Side-chain chemistry of a nanobody interface with YoeB

The site on YoeB, a putative mRNA interferase from Bacteroidota, posed a mixed chemical problem. Its helices and neighbouring strand presented phenylalanines, methionine and leucine close to several lysines, so a binder had to cover hydrophobic surface while accommodating positive charge. All structures and binding effects described here were computed, and none was measured.

Target sequence: MSFGFTSQFKKDFKKLKSENSKLSSKVMELLFSIEDCLNRPLEGIGQPELLKGNLARCYSRRINQKHRLIYTYSSKDKIELISCYGHYSDK

Starting nanobody (VHH, 115 residues): QVQLQESGGGLVQAGGSLRLSCAASGSIRDVIFYTWYRQAPGKQREWVATMDFDGDVSYASSVEGRFTLSRDNAKNTVYLQMNSLKPEDTAVYYCNLLNESRFYWGQGTQVTVSS

A model of the two together, with the target as the first chain:
Amino acid sequence: MSFGFTSQFKKDFKKLKSENSKLSSKVMELLFSIEDCLNRPLEGIGQPELLKGNLARCYSRRINQKHRLIYTYSSKDKIELISCYGHYSDK
Amino acid sequence: QVQLQESGGGLVQAGGSLRLSCAASGSIRDVIFYTWYRQAPGKQREWVATMDFDGDVSYASSVEGRFTLSRDNAKNTVYLQMNSLKPEDTAVYYCNLLNESRFYWGQGTQVTVSS
Repeated sequence: MSFGFTSQFKKDFKKLKSENSKLSSKVMELLFSIEDCLNRPLEGIGQPELLKGNLARCYSRRINQKHRLIYTYSSKDKIELISCYGHYSDK
Repeated sequence: QVQLQESGGGLVQAGGSLRLSCAASGSIRDVIFYTWYRQAPGKQREWVATMDFDGDVSYASSVEGRFTLSRDNAKNTVYLQMNSLKPEDTAVYYCNLLNESRFYWGQGTQVTVSS
């Protein structure tokens, strides 16, 4: 199992950390849960859900009320981390 | 494959200092995060500090100002300098590394702070 880190995710992670260092810890906990739940993508912490519409095939986990971790499975055991700042359903 | 070896734990009086080391063996190319966690008996694992992919460090509020996370690239080692130790800092401290393949854990090192 592996994680791919996009430039958008890295940029977002820096924003989270500057806003509140505890949010970076929450992201790490979500990554642990994703790894533990590889064959069960809707289980684990952060209320995982499969997104629809423009974000079809993406999963979301809750960082806090404002922020979501967005990711997708690029293969059975590879996960691409897309973003972690803000909320995708503002519209 | 990466192996992590923590060292530097021990018994210290309140107000004292310790420096924990986490030495990585094997290839540590593409390391994304170095993290220290701690766990006291009967409690959940607690995040302590993380160094990110740019070398910037964030700390739990309970240790900020007292603990410093640093890295020696030549030795493939990260350090956790712990100053002004308190009895509530007593725990097993674990080093964790995330590279582009997976998480790696050390075996832990015991830190005991007596009052």

Numbering is sequential along each chain rather than by an antibody scheme, and residues belong to the binder unless identified as the target's. At the start, CDR2 faced the target's Lys10, Phe13, Lys14 and Lys17, while CDR1 met target Phe5, Phe13 and Met28. CDR3 reached from target Phe3 to the helix carrying target Phe32, which framework residues also touched. Each design was made from, and compared with, the best one so far, called the working design.

Design 1. With serine in place of Glu100 in CDR3, predicted affinity stayed about the same. Glu100 had made a backbone-to-backbone hydrogen bond with target Phe3, whereas serine only grazed target Ser2 and Phe3. The contacts did not explain why losing that bond cost so little. The starting sequence remained the working design.

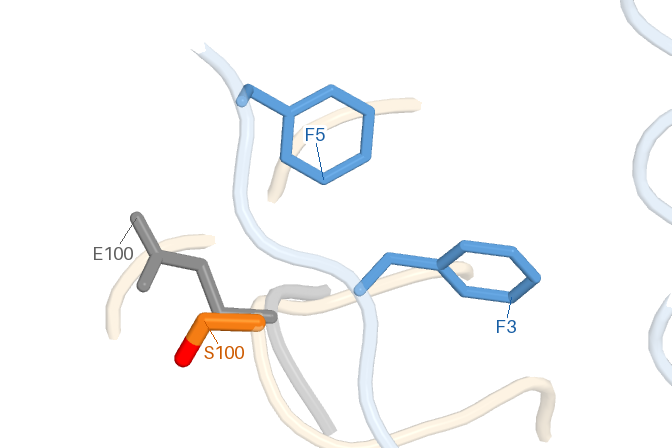
Serine in place of Glu100 near target Phe3 and Phe5, with the old side chain gray, the new one orange and target residues blue. These views use one predicted model apiece and draw its polar contacts as dashes; some don't hold up in repeat predictions, and the text doesn't count them.

Design 2. Introducing phenylalanine in place of Asp56 in CDR2 decreased predicted affinity. The aspartate's salt bridge with target Lys14 gave way to a ring resting against target Lys17 and Ser21. Asp52 gained packing with target Phe13 and Lys17, and Asp54 paired with that lysine, but these gains apparently did not replace a carboxylate on so positive a surface. The substitution was dropped.

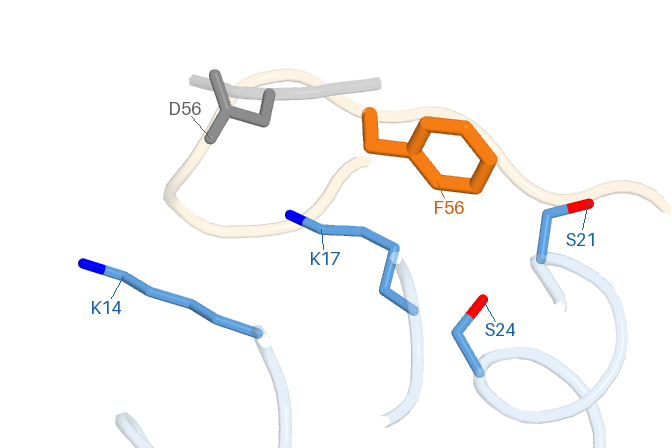
Phenylalanine in place of Asp56, with target Lys14, Lys17, Ser21 and Ser24.

Design 3. Modelled affinity following tryptophan in place of Phe53 in CDR2 was higher. Both rings lay against the target's Lys10, Phe13 and Lys14. The larger indole probably covered more of the phenylalanine and the lysines' hydrocarbon stems, and its electron-rich face is well suited to nearby cations. This became the working design.

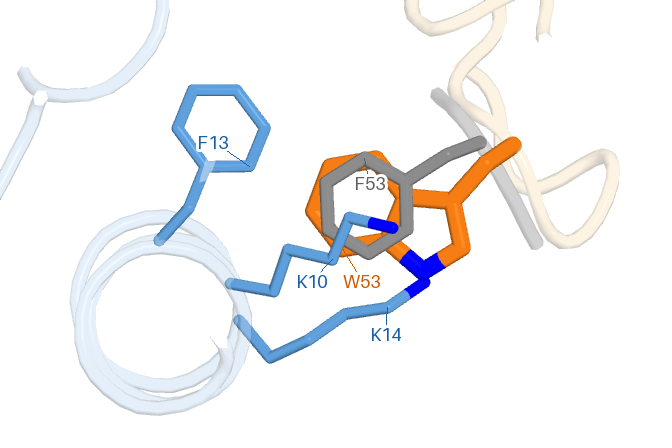
Tryptophan in place of Phe53, with target Lys10, Phe13 and Lys14.

Design 4. With tyrosine in place of Phe103 in CDR3, affinity was expected to fall. Phenylalanine had contacted target Phe3, Leu31, Phe32 and Glu35; tyrosine kept only Phe3 and Glu35. Elsewhere Asp52 lost its salt bridge with target Lys17, although Arg45, Thr50 and Glu100 gained contacts with target Phe32, Met28 and Lys10, respectively. The hydroxyl may have displaced the ring from its hydrophobic seat, and Phe103 was retained.

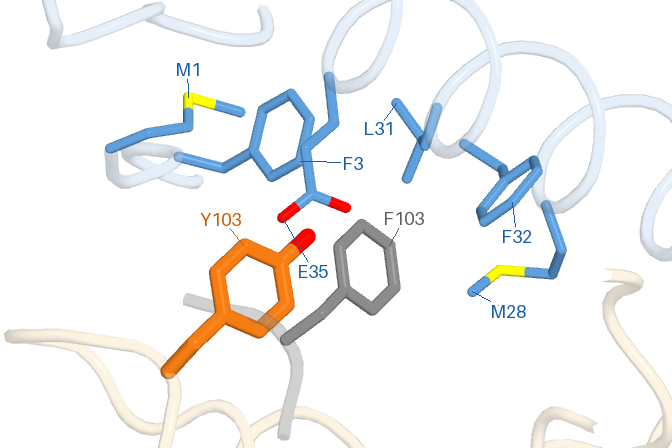
Tyrosine in place of Phe103, with target Met1, Phe3, Met28, Leu31, Phe32 and Glu35.

Design 5. Introducing leucine in place of Phe103 lowered computed affinity. Of the ring's former partners, leucine only brushed target Glu35, and framework Trp105 lost target Phe32, while Thr50 gained target Met28. Hydrophobicity alone seemed insufficient: the shorter, branched side chain probably lacked the reach to span this patch. The working design was unchanged.

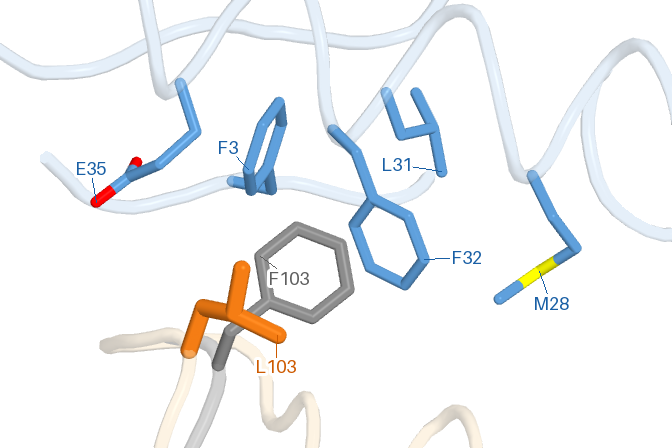
Leucine in place of Phe103, with target Phe3, Met28, Leu31, Phe32 and Glu35.

Design 6. Predicted affinity after placing glycine in place of Arg102 in CDR3 increased. Arginine had made only glancing contact with target Met1, and glycine lightly touched target Met1, Phe3 and Glu35. Such faint contacts explained little, but removing the side chain may have let the loop bend or settle closer to the target. Gly102 joined Trp53 in the working design.

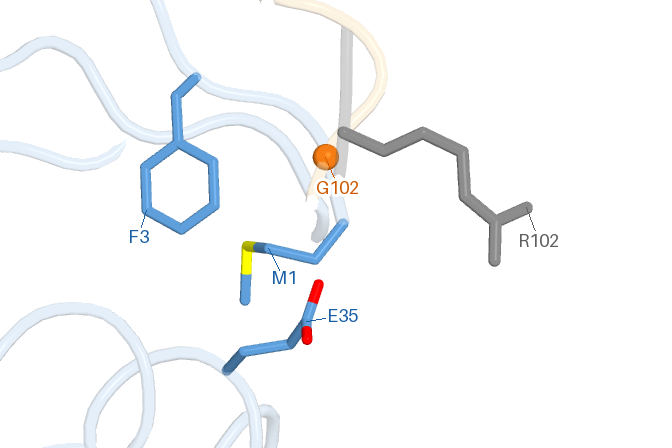
Glycine in place of Arg102, with target Met1, Phe3 and Glu35.

Design 7. With glutamate in place of Asp52 and leucine in place of Trp53 in CDR2, plus isoleucine in place of Asn96 in CDR3, affinity was expected to drop sharply. The original residues had supplied a salt bridge to target Lys14, cover for target Lys10, Phe13 and Lys14, and contact with target Phe32, respectively. The variant could not be placed reliably on the target, so its contacts were unknown and no single substitution could be blamed. It was set aside.

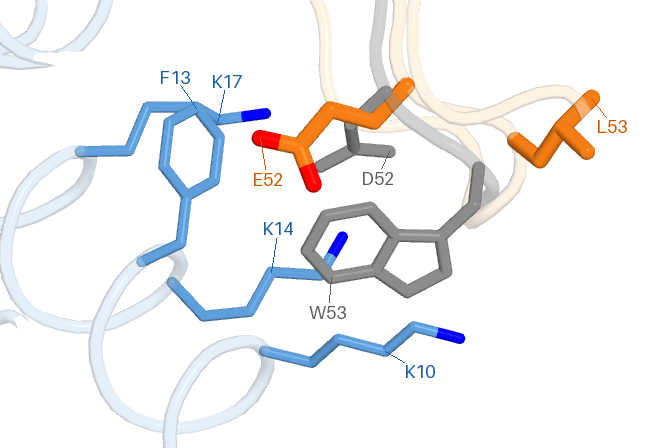
Glutamate in place of Asp52 and leucine in place of Trp53, laid onto the earlier design's pose beside target Lys10, Phe13, Lys14 and Lys17.

Design 8. Introducing leucine in place of Asp56 and glycine in place of Ser58 in CDR2, with glycine in place of Ser101 in CDR3, greatly decreased predicted affinity. Position 56 traded its salt bridge with target Lys14 for a backbone hydrogen bond to target Lys17, and Asp52 also lost its bridge to that first lysine. Gly58 only skimmed target Lys17 and Ser21, where serine had rested against the lysine, and position 101 stayed peripheral. Weaker charge pairing was a plausible cause, though not isolated. None was kept.

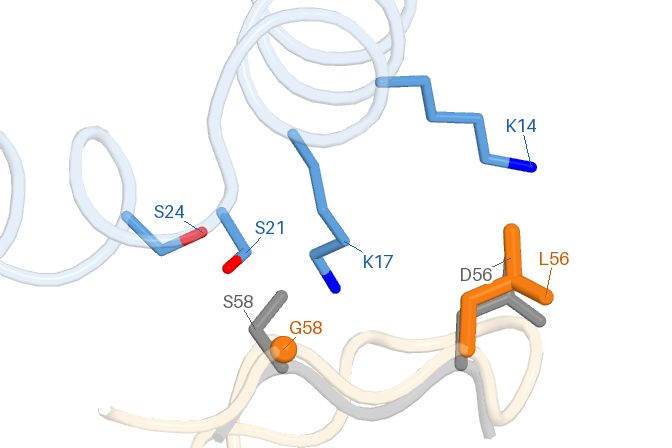
Glycine in place of Ser58 and leucine in place of Asp56, with target Lys14, Lys17, Ser21 and Ser24.

Design 9. Computed affinity following methionine in place of Asn99, arginine in place of Ser101 and methionine in place of Phe103, all in CDR3, rose. Met103 kept the ring's contacts with target Phe3, Leu31, Phe32 and Glu35, while positions 99 and 101 still touched the target's N-terminal segment only lightly. Phe33 gained target Phe9, Thr50 gained target Met28, and Tyr59 formed a backbone hydrogen bond with target Lys22. The whole binder may have seated better, but this comparison could not apportion credit. All three entered the working design.

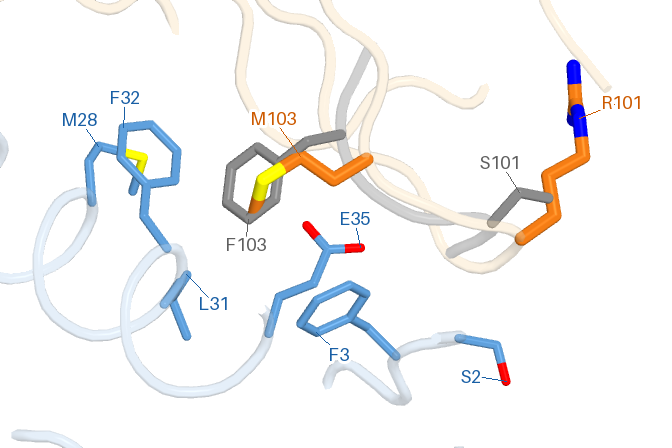
Methionine in place of Phe103 and arginine in place of Ser101, with target Ser2, Phe3, Met28, Leu31, Phe32 and Glu35.

Design 10. With serine in place of Gly102, a large fall in affinity was predicted. Glycine's light contact with target Met1 and Phe3 shifted to target Ser2. New hydrogen bonds joined the Arg101 backbone to target Phe3 and Trp105 to target Glu35, but Phe33, Tyr59 and Asn96 lost target Phe9, Lys22 and Phe32, respectively. Since both arginine and serine fared worse than glycine, the loop probably needed glycine's backbone freedom or lack of bulk. Gly102 stayed.

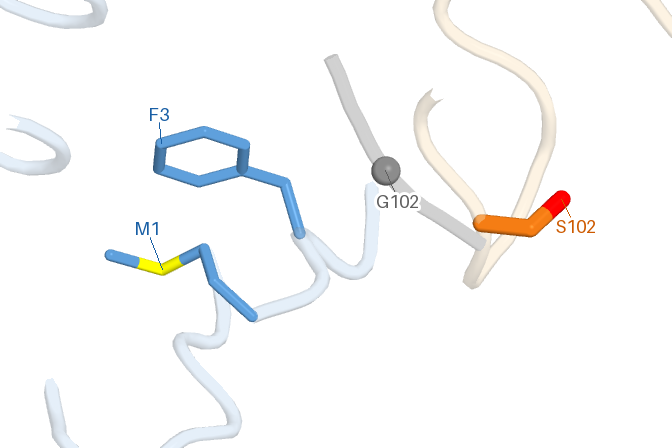
Serine in place of Gly102, with target Met1 and Phe3.

Design 11. Introducing tyrosine in place of Val57 in CDR2 reduced modelled affinity. Valine had grazed target Lys17, whereas tyrosine found no lasting partner. Glu100 gained packing against target Phe3, but Thr50 lost target Met28, and Ser58 and Tyr59 lost their hydrogen bonds to target Ser24 and Lys22. The ring seemingly disturbed its neighbours without adding useful surface, and it was not adopted.

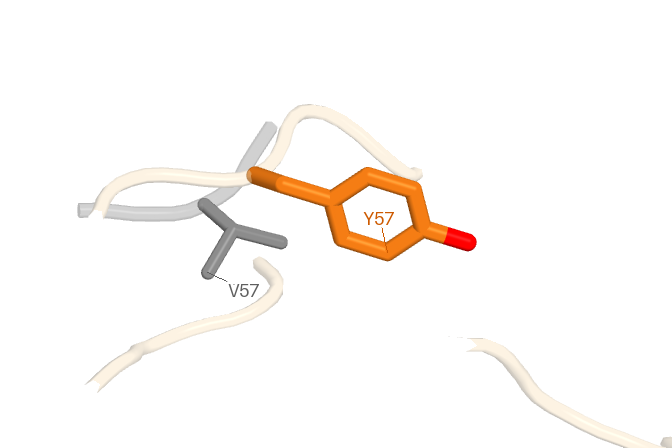
Tyrosine in place of Val57, with no target residue close enough to be drawn.

Design 12. Predicted affinity following phenylalanine in place of Met103 was lower. Both residues contacted target Phe3, Leu31, Phe32 and Glu35, but Thr50 lost target Met28. This reversal isolated one substitution from design 9 and favored methionine in this background. Its long, flexible, unbranched chain may have fitted the patch better than either a rigid ring or leucine. Met103 was retained.

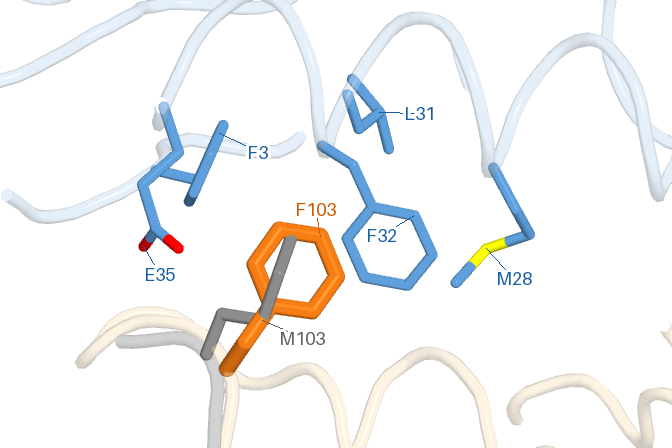
Phenylalanine in place of Met103, with target Phe3, Met28, Leu31, Phe32 and Glu35.

Design 13. With tyrosine in place of Ile32 in CDR1, aspartate in place of Met99 and phenylalanine in place of Met103, affinity was expected to decrease. Tyr32 kept target Phe5, Asp99 lost methionine's faint contacts with target Phe3 and Phe5, and Phe103 no longer engaged target Glu35. Trp53 and Ser58 gained target Phe5 and Lys17, while Phe33, Tyr59 and Glu100 lost target Phe9, Lys22 and Phe5, respectively. Phe103 alone had already been unfavorable, leaving the other substitutions' effects unresolved. The working design stood.

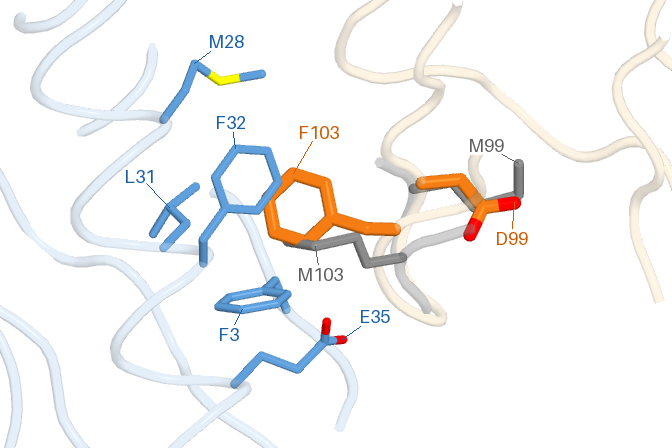
Phenylalanine in place of Met103 and aspartate in place of Met99, with target Phe3, Met28, Leu31, Phe32 and Glu35.

Design 14. Introducing leucine in place of Ile32, glutamate in place of Asp52 and glycine in place of Ser58 cut predicted affinity sharply. Leu32 added target Lys10 to its contact with target Phe5. Glu52 kept the salt bridges to target Lys14 and Lys17 and added packing with target Phe13 and Lys17. Gly58, however, lost serine's contact with target Ser21 and hydrogen bond to target Ser24. Leu98 gained target Leu31, but Phe33, Thr50 and Asp54 lost packing with target Phe9, Met28 and Lys14, respectively. Preserving charge was evidently not enough for this combination, which was dropped.

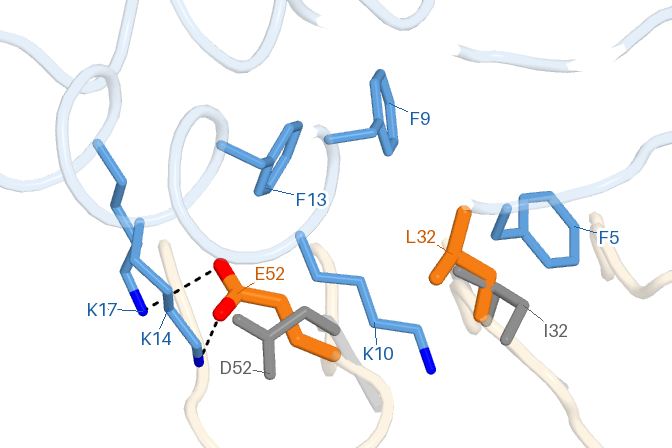
Glutamate in place of Asp52 and leucine in place of Ile32, with target Phe5, Phe9, Lys10, Phe13, Lys14 and Lys17.

Design 15. Modelled affinity following tyrosine in place of Asn96 was much lower. Tyrosine still met target Phe32, but Trp105 lost its contact with that ring and Tyr59 its hydrogen bond to target Lys22. With Tyr37, Met103 and Trp105 already gathered around the target's ring, another aromatic probably crowded the space. Asn96 stayed.

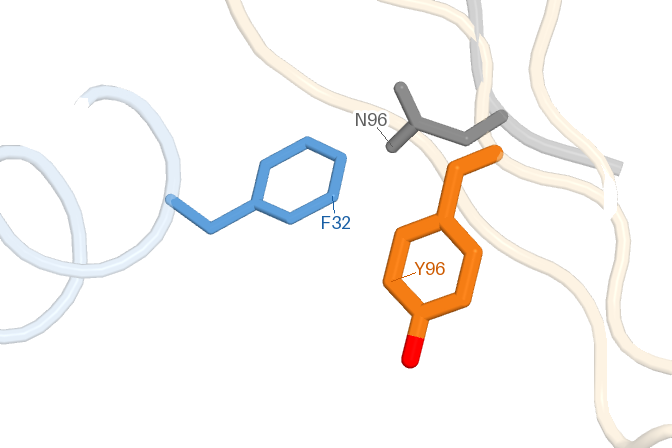
Tyrosine in place of Asn96, with target Phe32.

Design 16. With alanine in place of Arg29 in CDR1, leucine in place of Ile32 and serine in place of Glu100, affinity was predicted to decline. Position 29 had no persistent partner either way, and Leu32 kept target Phe5. Ser100 preserved the backbone hydrogen bond to target Phe3 but lost packing against target Phe5, while Phe33 and Leu98 gained target Leu31. These mixed changes did not clearly explain the result, and none of the substitutions was carried forward.

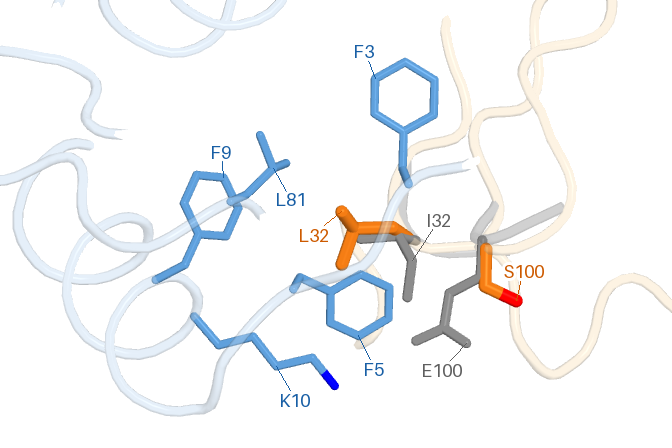
Serine in place of Glu100 and leucine in place of Ile32, with target Phe3, Phe5, Phe9, Lys10 and Leu81.

Design 17. Introducing glycine in place of Asp52 greatly decreased computed affinity. The salt bridges to target Lys14 and Lys17 disappeared with nothing replacing them. Asp56 also lost its bridge to target Lys14, and Tyr59 its hydrogen bond to target Lys22, suggesting that Asp52 both paired charges and helped organize CDR2. Asp52 was retained.

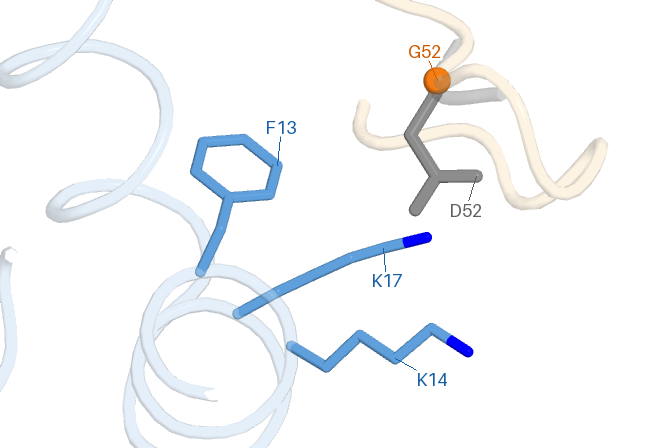
Glycine in place of Asp52, with target Phe13, Lys14 and Lys17.

The best overall was design 9, carrying Trp53, Met99, Arg101, Gly102 and Met103. Its predicted affinity was far higher than the starting nanobody's, and its interface was modelled with confidence.

Final sequence: QVQLQESGGGLVQAGGSLRLSCAASGSIRDVIFYTWYRQAPGKQREWVATMDWDGDVSYASSVEGRFTLSRDNAKNTVYLQMNSLKPEDTAVYYCNLLMERGMYWGQGTQVTVSS

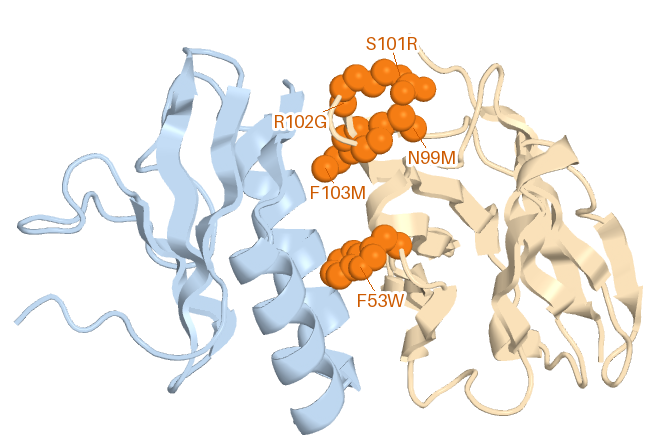
The whole final complex, with the target pale blue, the binder pale orange and side chains that differ from the start as orange spheres.

The predictions favored an acidic CDR2 against the target's lysines: Asp52 paired with target Lys14 and Lys17, supported by Asp54 and Asp56 at target Lys14. Beside them, a large aromatic, Trp53, covered target Lys10, Phe13 and Lys14. Ser58 and the Tyr59 backbone hydrogen-bonded to target Ser24 and Lys22. On the hydrophobic side, the predictions favored flexible Met103 across target Phe3, Leu31, Phe32 and Glu35, glycine at 102, and compact Asn96 alongside Tyr37 and Trp105 at target Phe32. Ile32, Phe33, Thr50 and Leu98 covered the surface formed by target Phe3, Phe5, Phe9, Phe13 and Met28, and Glu100 bonded to target Phe3 through its backbone. The separate value of Met99 and Arg101 remained unknown.

The predictions argued against removing the charge at binder positions 52 or 56, adding a side chain at 102, placing tyrosine at 57 or 96, and using leucine or the tested aromatics at 103. Glycine at 58 and glutamate at 52 appeared only in strongly disfavored combinations, so both warranted caution without having been judged individually.